Side-chain chemistry at an antibody interface with a response regulator domain

An antibody approaching this site must accommodate acidic side chains, exposed backbone and nonpolar patches together, replacing the water it displaces from polar groups. The target is a response regulatory domain-containing protein from Sphingomonadaceae. Nothing here has been assayed: all structures and effects on binding are model predictions.

Target sequence: MSDALENKHVLIVEDEYFIASDLKKSLAAKGAHIVGPVGDLVGGLRLADSERVDAAILDVNLGGSNSYPLADRLAEREVPHIFVTGYDGWSMPEQYQHTPRISKPFCVTQVIKMIEDLFETGSP

Starting antibody Fv: VH: QVQLQQSGAELMKPGASVKISCKATGYNFNRYAIEWVKQRPGHGLEWIGEIIIVFGIAHYNEKFKGKATFTADKSSNTAYMQLSSLTSEDSAVYYCARKRIWSRKGFDYWGQGTSVTVSS VL: DIKMTQSPSSMYASLGERVTITCKASQDINDYLNWFQQKPGKSPKTLIYRADNLADGVPSRFSGSGSGQDYSLTISSLEYEDMGIYYCLQYYSLLSTFGSGTKLEIK

Predicted complex (target, then binder):
């Protein structure tokens, strides 16, 4: 039984309410504290600056902007994050292609597993 | 303290395969990539590729596709590189190095190297 | 692939001299550049990350500079222990690439 997400603070930046709600519910059921969700870059940056964030799930496309500035802010703080992408994932700048990503449409359990893996300890 | 401990030297015949290990200690293995680097005697460093540990996703230098294969065992904190169809061109020291995926700090710690010698 | 052109390929310098090694990328790499030192028979050691940040435990006589395509490593006052081969690496793209190396010797 994994408790990897217990008391971890997870930021969700996703502009589709249905997707954001499913992610929030599923992560919270695993014991995570959800930061957001918010649907825009400005809200995401504000939360990243003002709240404890242990990991983040970022939609690349935020309706007229992208989440790359937020990814940069999180990288400065060494906060793990993953992208969820639609078709625009094909055009990601090279510097962001190293970041783990999941293509839309996705299974919420796949995202949950990826986030859990970020907090699992390996053998010494 | 961060350490990458590689397996010992290998003396191989042409056409064989070899598997080199890189055991990580002192940090969260799942938050990093392991980079693989080749250095032939008297030559510079050549990037082979990387494996992103948490997701098992590998990226390869095109020159090494079909030659090198990366795997990792999260439970033992060990990354592996297999080199197939060995030739004299594969005789080199092979290094593993650590890269934090999200911090943009590049390669920070290196293993001690594994010498592979392919005899004719 | 992003080509890294490193110069000079080798050089001699006296103790206490200021030494500068350069690395030119074939495109803008947004400061995603490492500098490494490799002493004979040893694995590489990271000196600089993100073009101008000193890695932990590296003496302050080492510094990095540059932006865009043009980068430099400077040793402000050369010491005997600084002999070795120096490499740059871009890690901007998925396909990382090394410069060809600069061998530094004391004359």
């Amino acid at each position: 039984m994994s408790d990897a997400l217990e008391n971890k603070h997870v930021l969700i930046v996703e502009d589709e309410y249905f997707i954001a709600s499913d992610l929030k519910k599923s992560l919270a059921a695993k014991g995570a504290h959800i930061v957001g969700p918010v649907g825009d870059l400005v809200g995401g940056l504000r939360l990243a600056d003002s709240e404890r964030v242990d990991a983040a799930i970022l939609d690349v496309n935020l309706g007229g902007s992208n989440s790359y500035p937020l990814a940069d802010r999180l990288a400065e703080r060494e906060v793990p994050h993953i992208f969820v992408t639609g078709y625009d994932g094909w055009s990601m700048p090279e510097q962001y292609q190293h970041t783990p990503r999941i293509s839309k449409p996705f299974c919420v359990t796949q995202v949950i597993k990826m986030i859990e893996d970020l907090f699992e300890t390996g053998s010494p | 303290q961060v350490q990458l401990q590689q397996s010992g030297a290998e003396l191989m015949k042409p056409g064989a395969s070899v598997k080199i290990s890189c055991k990580a200690t002192g940090y969260n293995f799942n938050r990093y990539a392991i980079e693989w680097v080749k250095q032939r005697p008297g030559h510079g460093l050549e990037w082979i590729g990387e494996i992103i540990i948490v997701f098992g996703i590998a990226h390869y230098n095109e020159k090494f596709k079909g030659k090198a294969t990366f795997t990792a065992d999260k439970s033992s904190n060990t990354a592996y590189m297999q080199l197939s169809s060995l030739t004299s061109e594969d005789s080199a020291v092979y290094y593993c190095a650590r890269k934090r995926i999200w911090s943009r700090k590049g390669f920070d710690y290196w293993g001690q190297g594994t010498s592979v010698t392919v005899s004719s | 692939d992003i080509k890294m052109t490193q110069s000079p390929s080798s050089m001699y310098a006296s103790l206490g001299e200021r030494v500068t090694i350069t690395c030119k990328a074939s495109q803008d790499i947004n400061d995603y550049l490492n500098w490494f030192q490799q002493k004979p028979g040893k694995s590489p050691k990271t000196l600089i990350y993100r073009a101008d940040n000193l890695a932990d435990g590296v003496p302050s006589r080492f510094s990095g500079s540059g932006s865009g395509q043009d980068y430099s490593l400077t040793i402000s006052s050369l010491e005997y222990e600084d002999m070795g081969i120096y490499y740059c690496l871009q890690y901007y793209s998925l396909l990382s690439t090394f410069g060809s190396g600069t061998k530094l010797e004391i004359k």

HC and LC mark the antibody's heavy and light chains, each numbered sequentially; unprefixed residues belong to the target. Initially, HC Phe55 and HC Trp102 cover the nonpolar surface around Pro100, basic CDR-H3 residues pair with Asp72 and Glu78, and CDR-L3 lies along Glu94 to His98. Each mutant is built on the incumbent, the best design so far, and compared with it.

Threonine in place of LC Asn30 (CDR-L1), with phenylalanine in place of LC Leu94 (CDR-L3), is predicted to reduce affinity. The asparagine only grazes Gln95, whereas the leucine rests against Gln97 and His98. The mutant cannot be placed reliably, so neither substitution can be singled out.

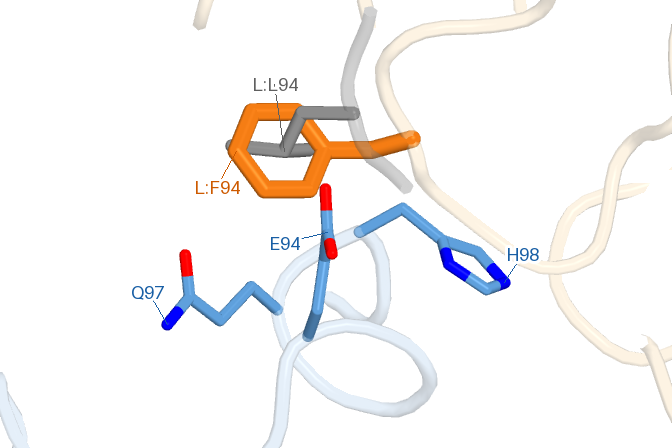
Phenylalanine in place of LC Leu94 near Glu94, Gln97 and His98, with old side chains gray, new ones orange and target residues blue. Here and below, any dashes link polar atoms that lie close in one sampled model; the description keeps to bonds found in a majority of the models.

With arginine in place of HC Lys105 (CDR-H3) and aspartate in place of LC Tyr32 (CDR-L1), modelled engagement is comparable to the incumbent's. Arginine keeps the positive charge and the salt bridge to Glu78. Aspartate gives up a marginal contact with Gln95, and HC Arg104 loses its bridge to Asp72. Neither substitution is retained.

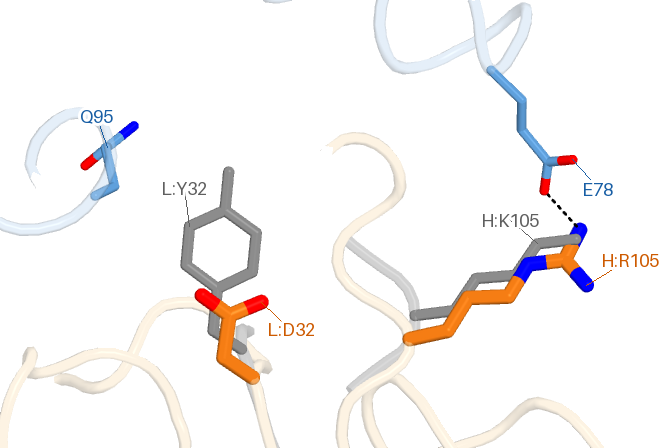
Arginine in place of HC Lys105 and aspartate in place of LC Tyr32, with Glu78 and Gln95.

Given threonine in place of HC Ile101 (CDR-H3) and glycine in place of LC Ser93 (CDR-L3), the complex is expected to weaken. The isoleucine lies against Pro100, and the serine's backbone hydrogen-bonds to His98. Threonine offers less nonpolar surface and glycine more flexibility, but no dependable structure emerges to distinguish their effects.

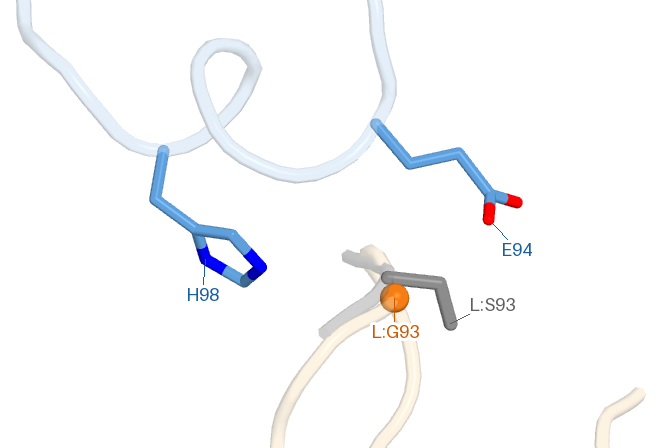
Glycine in place of LC Ser93, beside Glu94 and His98.

Proline in place of HC Arg104 (CDR-H3), with isoleucine in place of LC Asn30, is predicted to lower affinity. Proline cannot reproduce the salt bridge to Asp72 and constrains the backbone, while isoleucine removes an amide near Gln95. The mutant's position is uncertain, leaving the cause open.

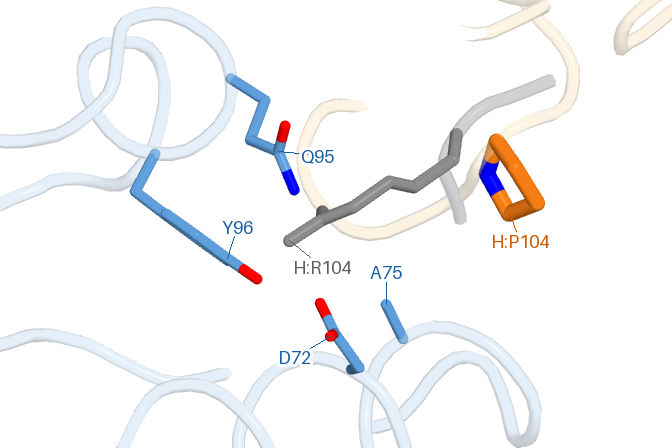
Proline in place of HC Arg104, with Asp72, Ala75, Gln95 and Tyr96.

With glycine in place of HC Trp102 and arginine in place of HC Ser103, both in CDR-H3, computed engagement falls sharply. The tryptophan spans Pro80, His81, Pro100 and Leu118 and hydrogen-bonds to the His81 backbone; the serine lies against Glu78. No convincing complex results. Losing the indole is the likelier cause, although arginine may contribute.

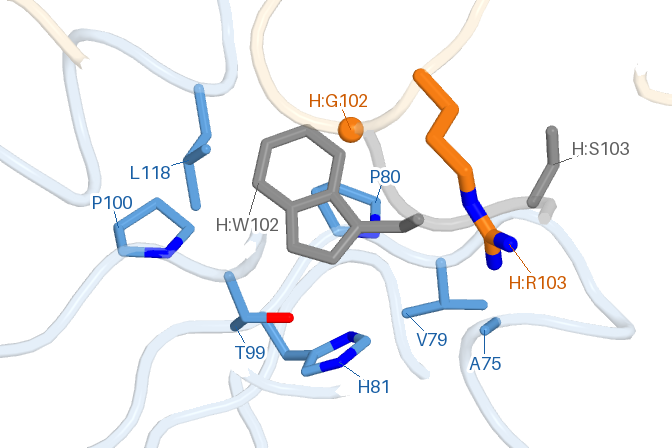
Glycine in place of HC Trp102 and arginine in place of HC Ser103, near Pro80, His81, Pro100 and Leu118.

Owing to arginine in place of HC Asn28 (CDR-H1) and valine in place of LC Tyr92 (CDR-L3), the modelled complex weakens. The asparagine skirts Leu118 and Glu120, and the tyrosine leans on Glu94. Valine may be too short to do likewise, but the mutant's arrangement remains unresolved.

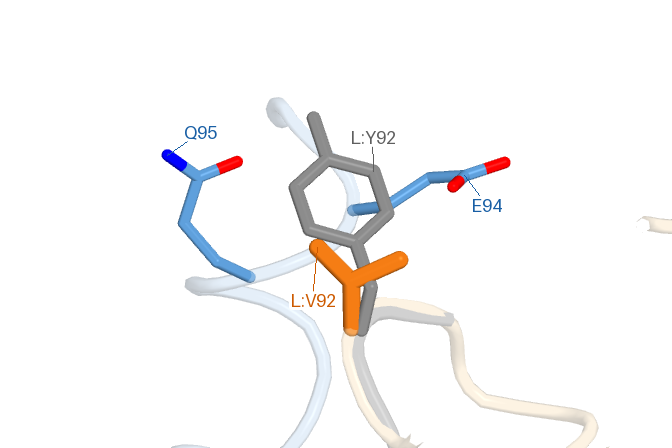
Valine in place of LC Tyr92, beside Glu94 and Gln95.

Glycine in place of LC Ser93, now alone, is predicted to reduce affinity. The incumbent's bond to His98 uses backbone that glycine also possesses, yet the mutant finds no trustworthy orientation. Added flexibility may unsettle the loop, and this substitution could account for the earlier loss alongside HC Thr101.

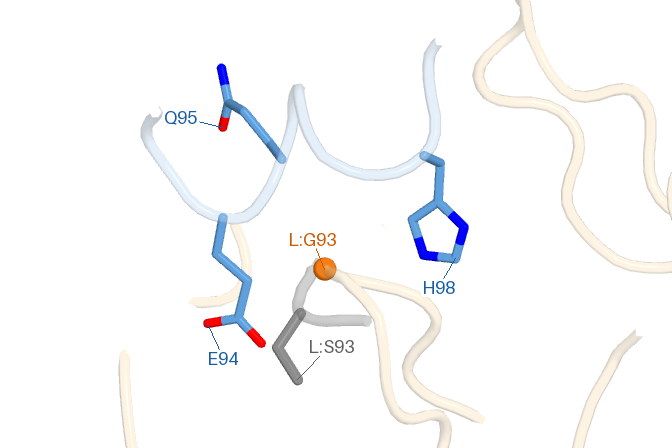
Glycine in place of LC Ser93, with Glu94, Gln95 and His98.

With glycine in place of HC Ser103 and tyrosine in place of HC Arg104, predicted engagement improves. Glycine merely brushes Ala75 and Glu78, while tyrosine exchanges the Asp72 salt bridge for packing against helical Ala75 and Glu76. A broad ring may serve better than an exposed ion pair, perhaps helped by glycine's freedom to turn. The pair becomes the incumbent.

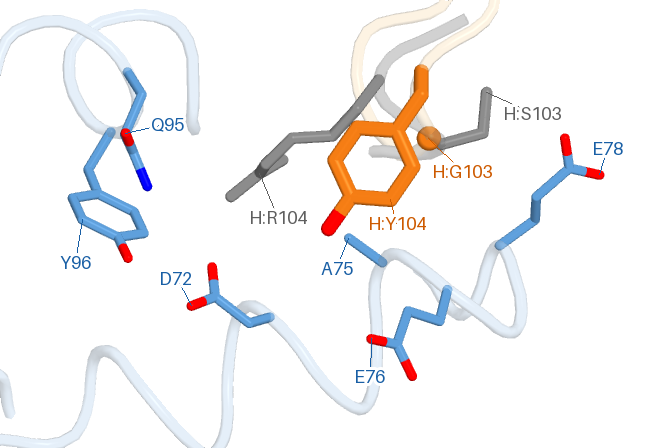
Tyrosine in place of HC Arg104 and glycine in place of HC Ser103, near Asp72, Ala75, Glu76 and Glu78.

Given leucine in place of HC Tyr104 and glycine in place of LC Ser93, the complex is expected to weaken. Leucine reaches Glu76 but not Ala75, and glycine loses the His98 bond. HC Ile101 leaves Pro100, though HC Arg100 gains a bond to the Glu78 backbone. Since this glycine is already unfavorable alone, leucine's share is unclear.

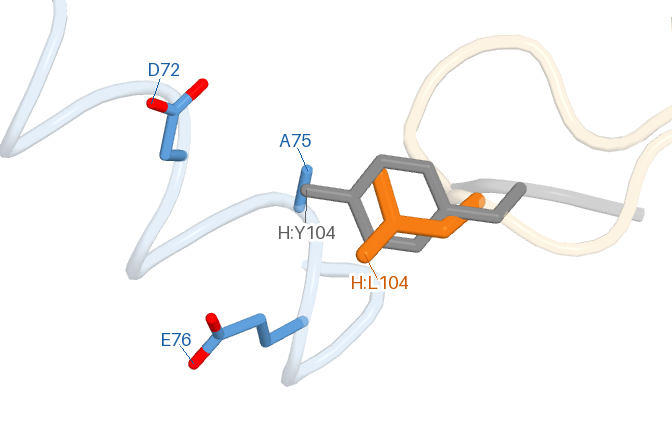
Leucine in place of HC Tyr104, with Asp72, Ala75 and Glu76.

Tyrosine in place of LC Leu94 is predicted to preserve affinity. The ring keeps contact with Gln97 but not His98, and the LC Ser93 backbone bond to His98 disappears. The contacts do not explain this tolerance, and leucine stays.

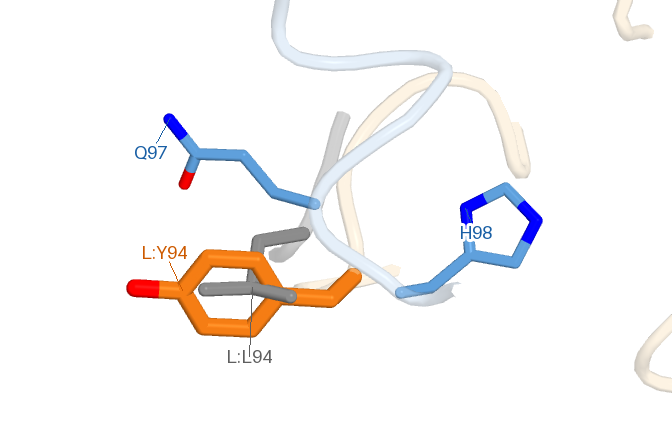
Tyrosine in place of LC Leu94, beside Gln97 and His98.

With leucine in place of HC Ile101, computed engagement is about the same. Packing on Pro100 gives way to glancing contact with His98 and Pro100, suggesting that an exact fit here is dispensable. The incumbent keeps isoleucine.

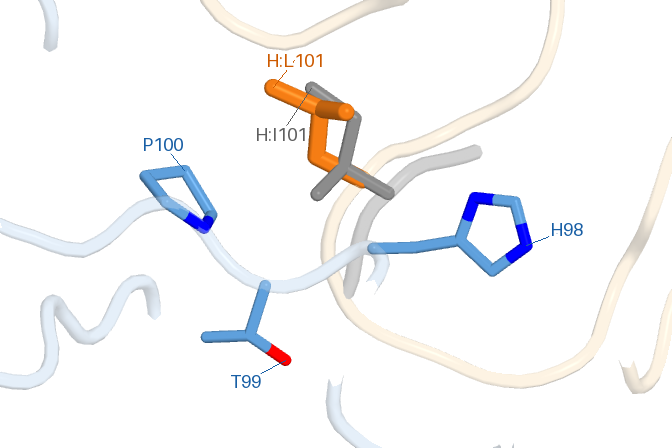
Leucine in place of HC Ile101, near His98, Thr99 and Pro100.

Owing to glutamine in place of HC Ile52 (CDR-H2), the modelled complex strengthens greatly. Isoleucine scarcely reaches His98 and Pro100, whereas the amide hydrogen-bonds to the His98 backbone, plausibly satisfying a polar group that hydrocarbon cannot. HC Phe55 also gains Leu118. The gain comes despite the loss of backbone bonds from HC Asn28 to Leu118 and HC Asn30 to Asp117, and of the HC Lys74 salt bridge to Asp117. Glutamine is carried forward.

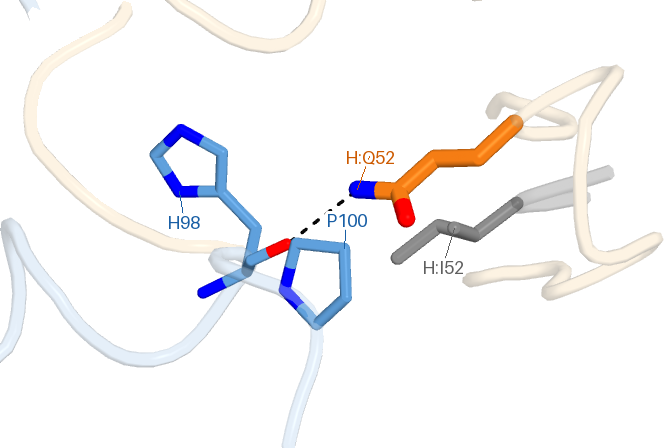
Glutamine in place of HC Ile52, with His98 and Pro100.

Arginine in place of HC Lys99 (CDR-H3) is predicted to leave affinity essentially unchanged. Lysine has no persistent contact in this incumbent, while arginine lies against His98 and hydrogen-bonds to it. The cost of desolvating its charge may offset that gain, and lysine remains.

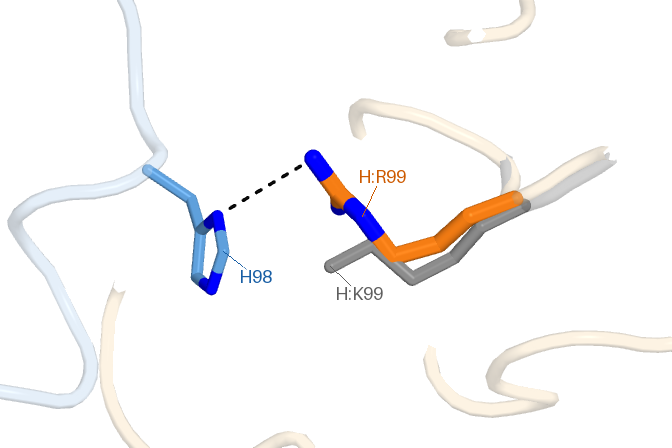
Arginine in place of HC Lys99, beside His98.

With asparagine in place of LC Ser93, predicted engagement matches the incumbent's. Serine by now rests against Glu94; asparagine keeps that contact and adds a hydrogen bond, which may earn little in competition with water. Serine is kept.

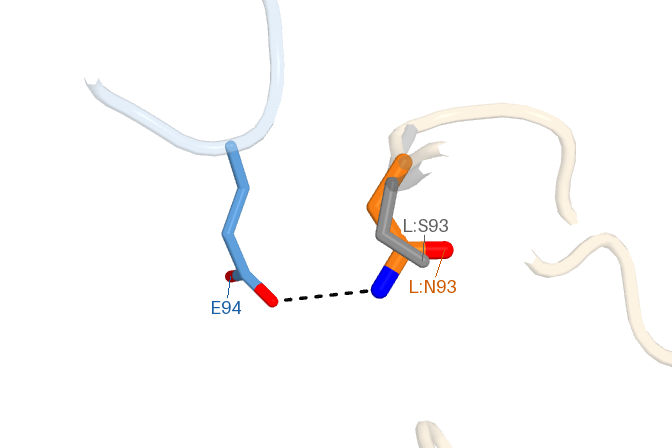
Asparagine in place of LC Ser93, beside Glu94.

Given methionine in place of LC Ser93 and tyrosine in place of LC Leu94, the complex is expected to weaken severely. The original residues cover Glu94, Gln97 and His98; their replacements yield no credible arrangement. Tyrosine was tolerated in an earlier incumbent, so suspicion falls on methionine or the combined bulk.

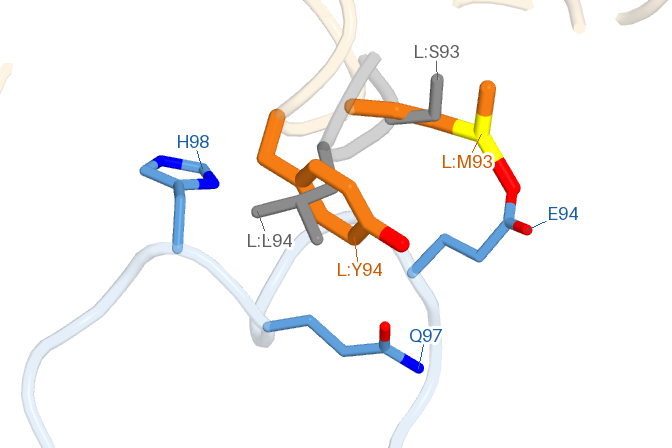
Methionine in place of LC Ser93 and tyrosine in place of LC Leu94, near Glu94, Gln97 and His98.

Tryptophan in place of LC Ser96 (CDR-L3) is predicted to enhance affinity. Serine makes no lasting contact, whereas the indole both packs against His98 and hydrogen-bonds to it. HC Trp47 and HC Glu50 also close against the histidine, suggesting a better-filled pocket. LC Leu94 trades Gln97 packing for a backbone bond to Glu94, which loses its contacts with LC Gln27 and LC Tyr92. This mutant becomes the incumbent.

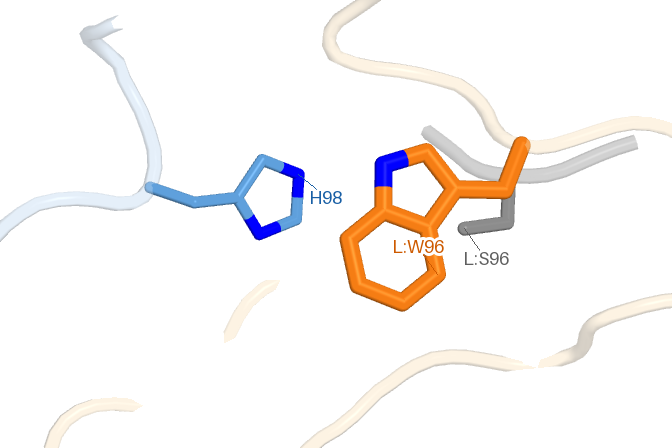
Tryptophan in place of LC Ser96, beside His98.

With serine in place of HC Gly103 and tyrosine in place of LC Trp96, modelled engagement declines. Serine adds packing and a hydrogen bond at Glu78, HC Lys105 bridges to that glutamate, and HC Tyr104 bonds to the Asp72 backbone. However, LC Tyr96 hardly reaches His98, which also loses HC Trp47 and HC Glu50. Opening this pocket probably outweighs the polar gains, though neither substitution is isolated.

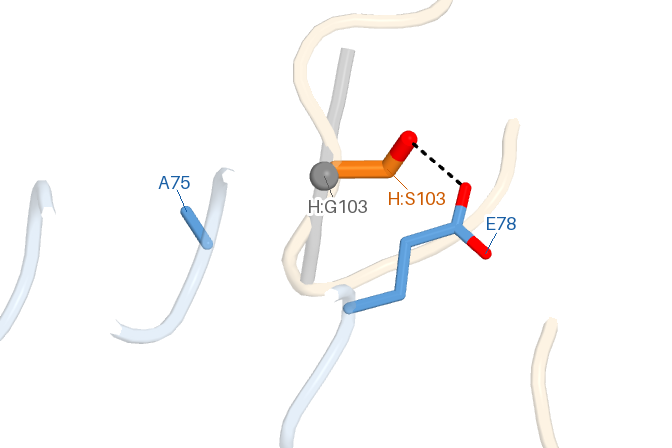
Serine in place of HC Gly103, with Ala75 and Glu78.

The best design overall therefore carries HC Gln52, HC Gly103, HC Tyr104 and LC Trp96. Its interface is confidently modelled, and its predicted binding is far better than the starting antibody's.

Final sequence: VH: QVQLQQSGAELMKPGASVKISCKATGYNFNRYAIEWVKQRPGHGLEWIGEIQIVFGIAHYNEKFKGKATFTADKSSNTAYMQLSSLTSEDSAVYYCARKRIWGYKGFDYWGQGTSVTVSS VL: DIKMTQSPSSMYASLGERVTITCKASQDINDYLNWFQQKPGKSPKTLIYRADNLADGVPSRFSGSGSGQDYSLTISSLEYEDMGIYYCLQYYSLLWTFGSGTKLEIK

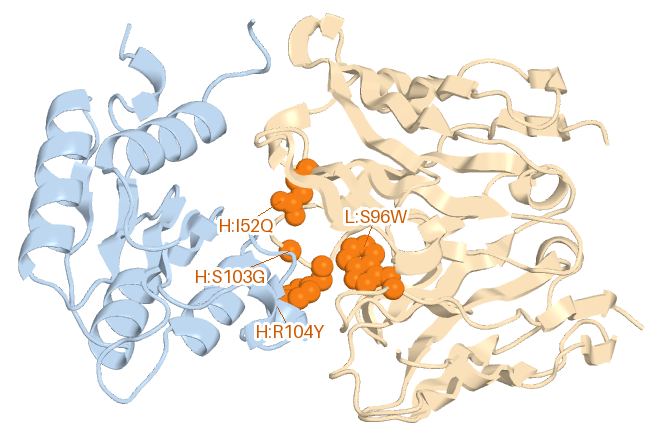
The final complex, with the target pale blue, the antibody pale orange and side chains that differ from the start as orange spheres.

The predictions favor a binder that surrounds His98, offering its backbone an amide from HC Gln52 and its ring the indole of LC Trp96, supported by HC Trp47 and HC Glu50. They favor keeping the aromatic cover of HC Phe55 and HC Trp102 across Pro80, Pro100, Met114 and Leu118. At Ala75 and Glu76 they prefer HC Tyr104 paired with HC Gly103, while HC Arg100 complements Glu78. LC position 93 appears to suit a small polar residue. Glycine there is best avoided, as are, less certainly, bulk at both LC positions 93 and 94 and smaller replacements for HC Trp102 or LC Trp96. Extra polar contacts to Glu78 or Glu94 bring no predicted advantage in the mutants that make them.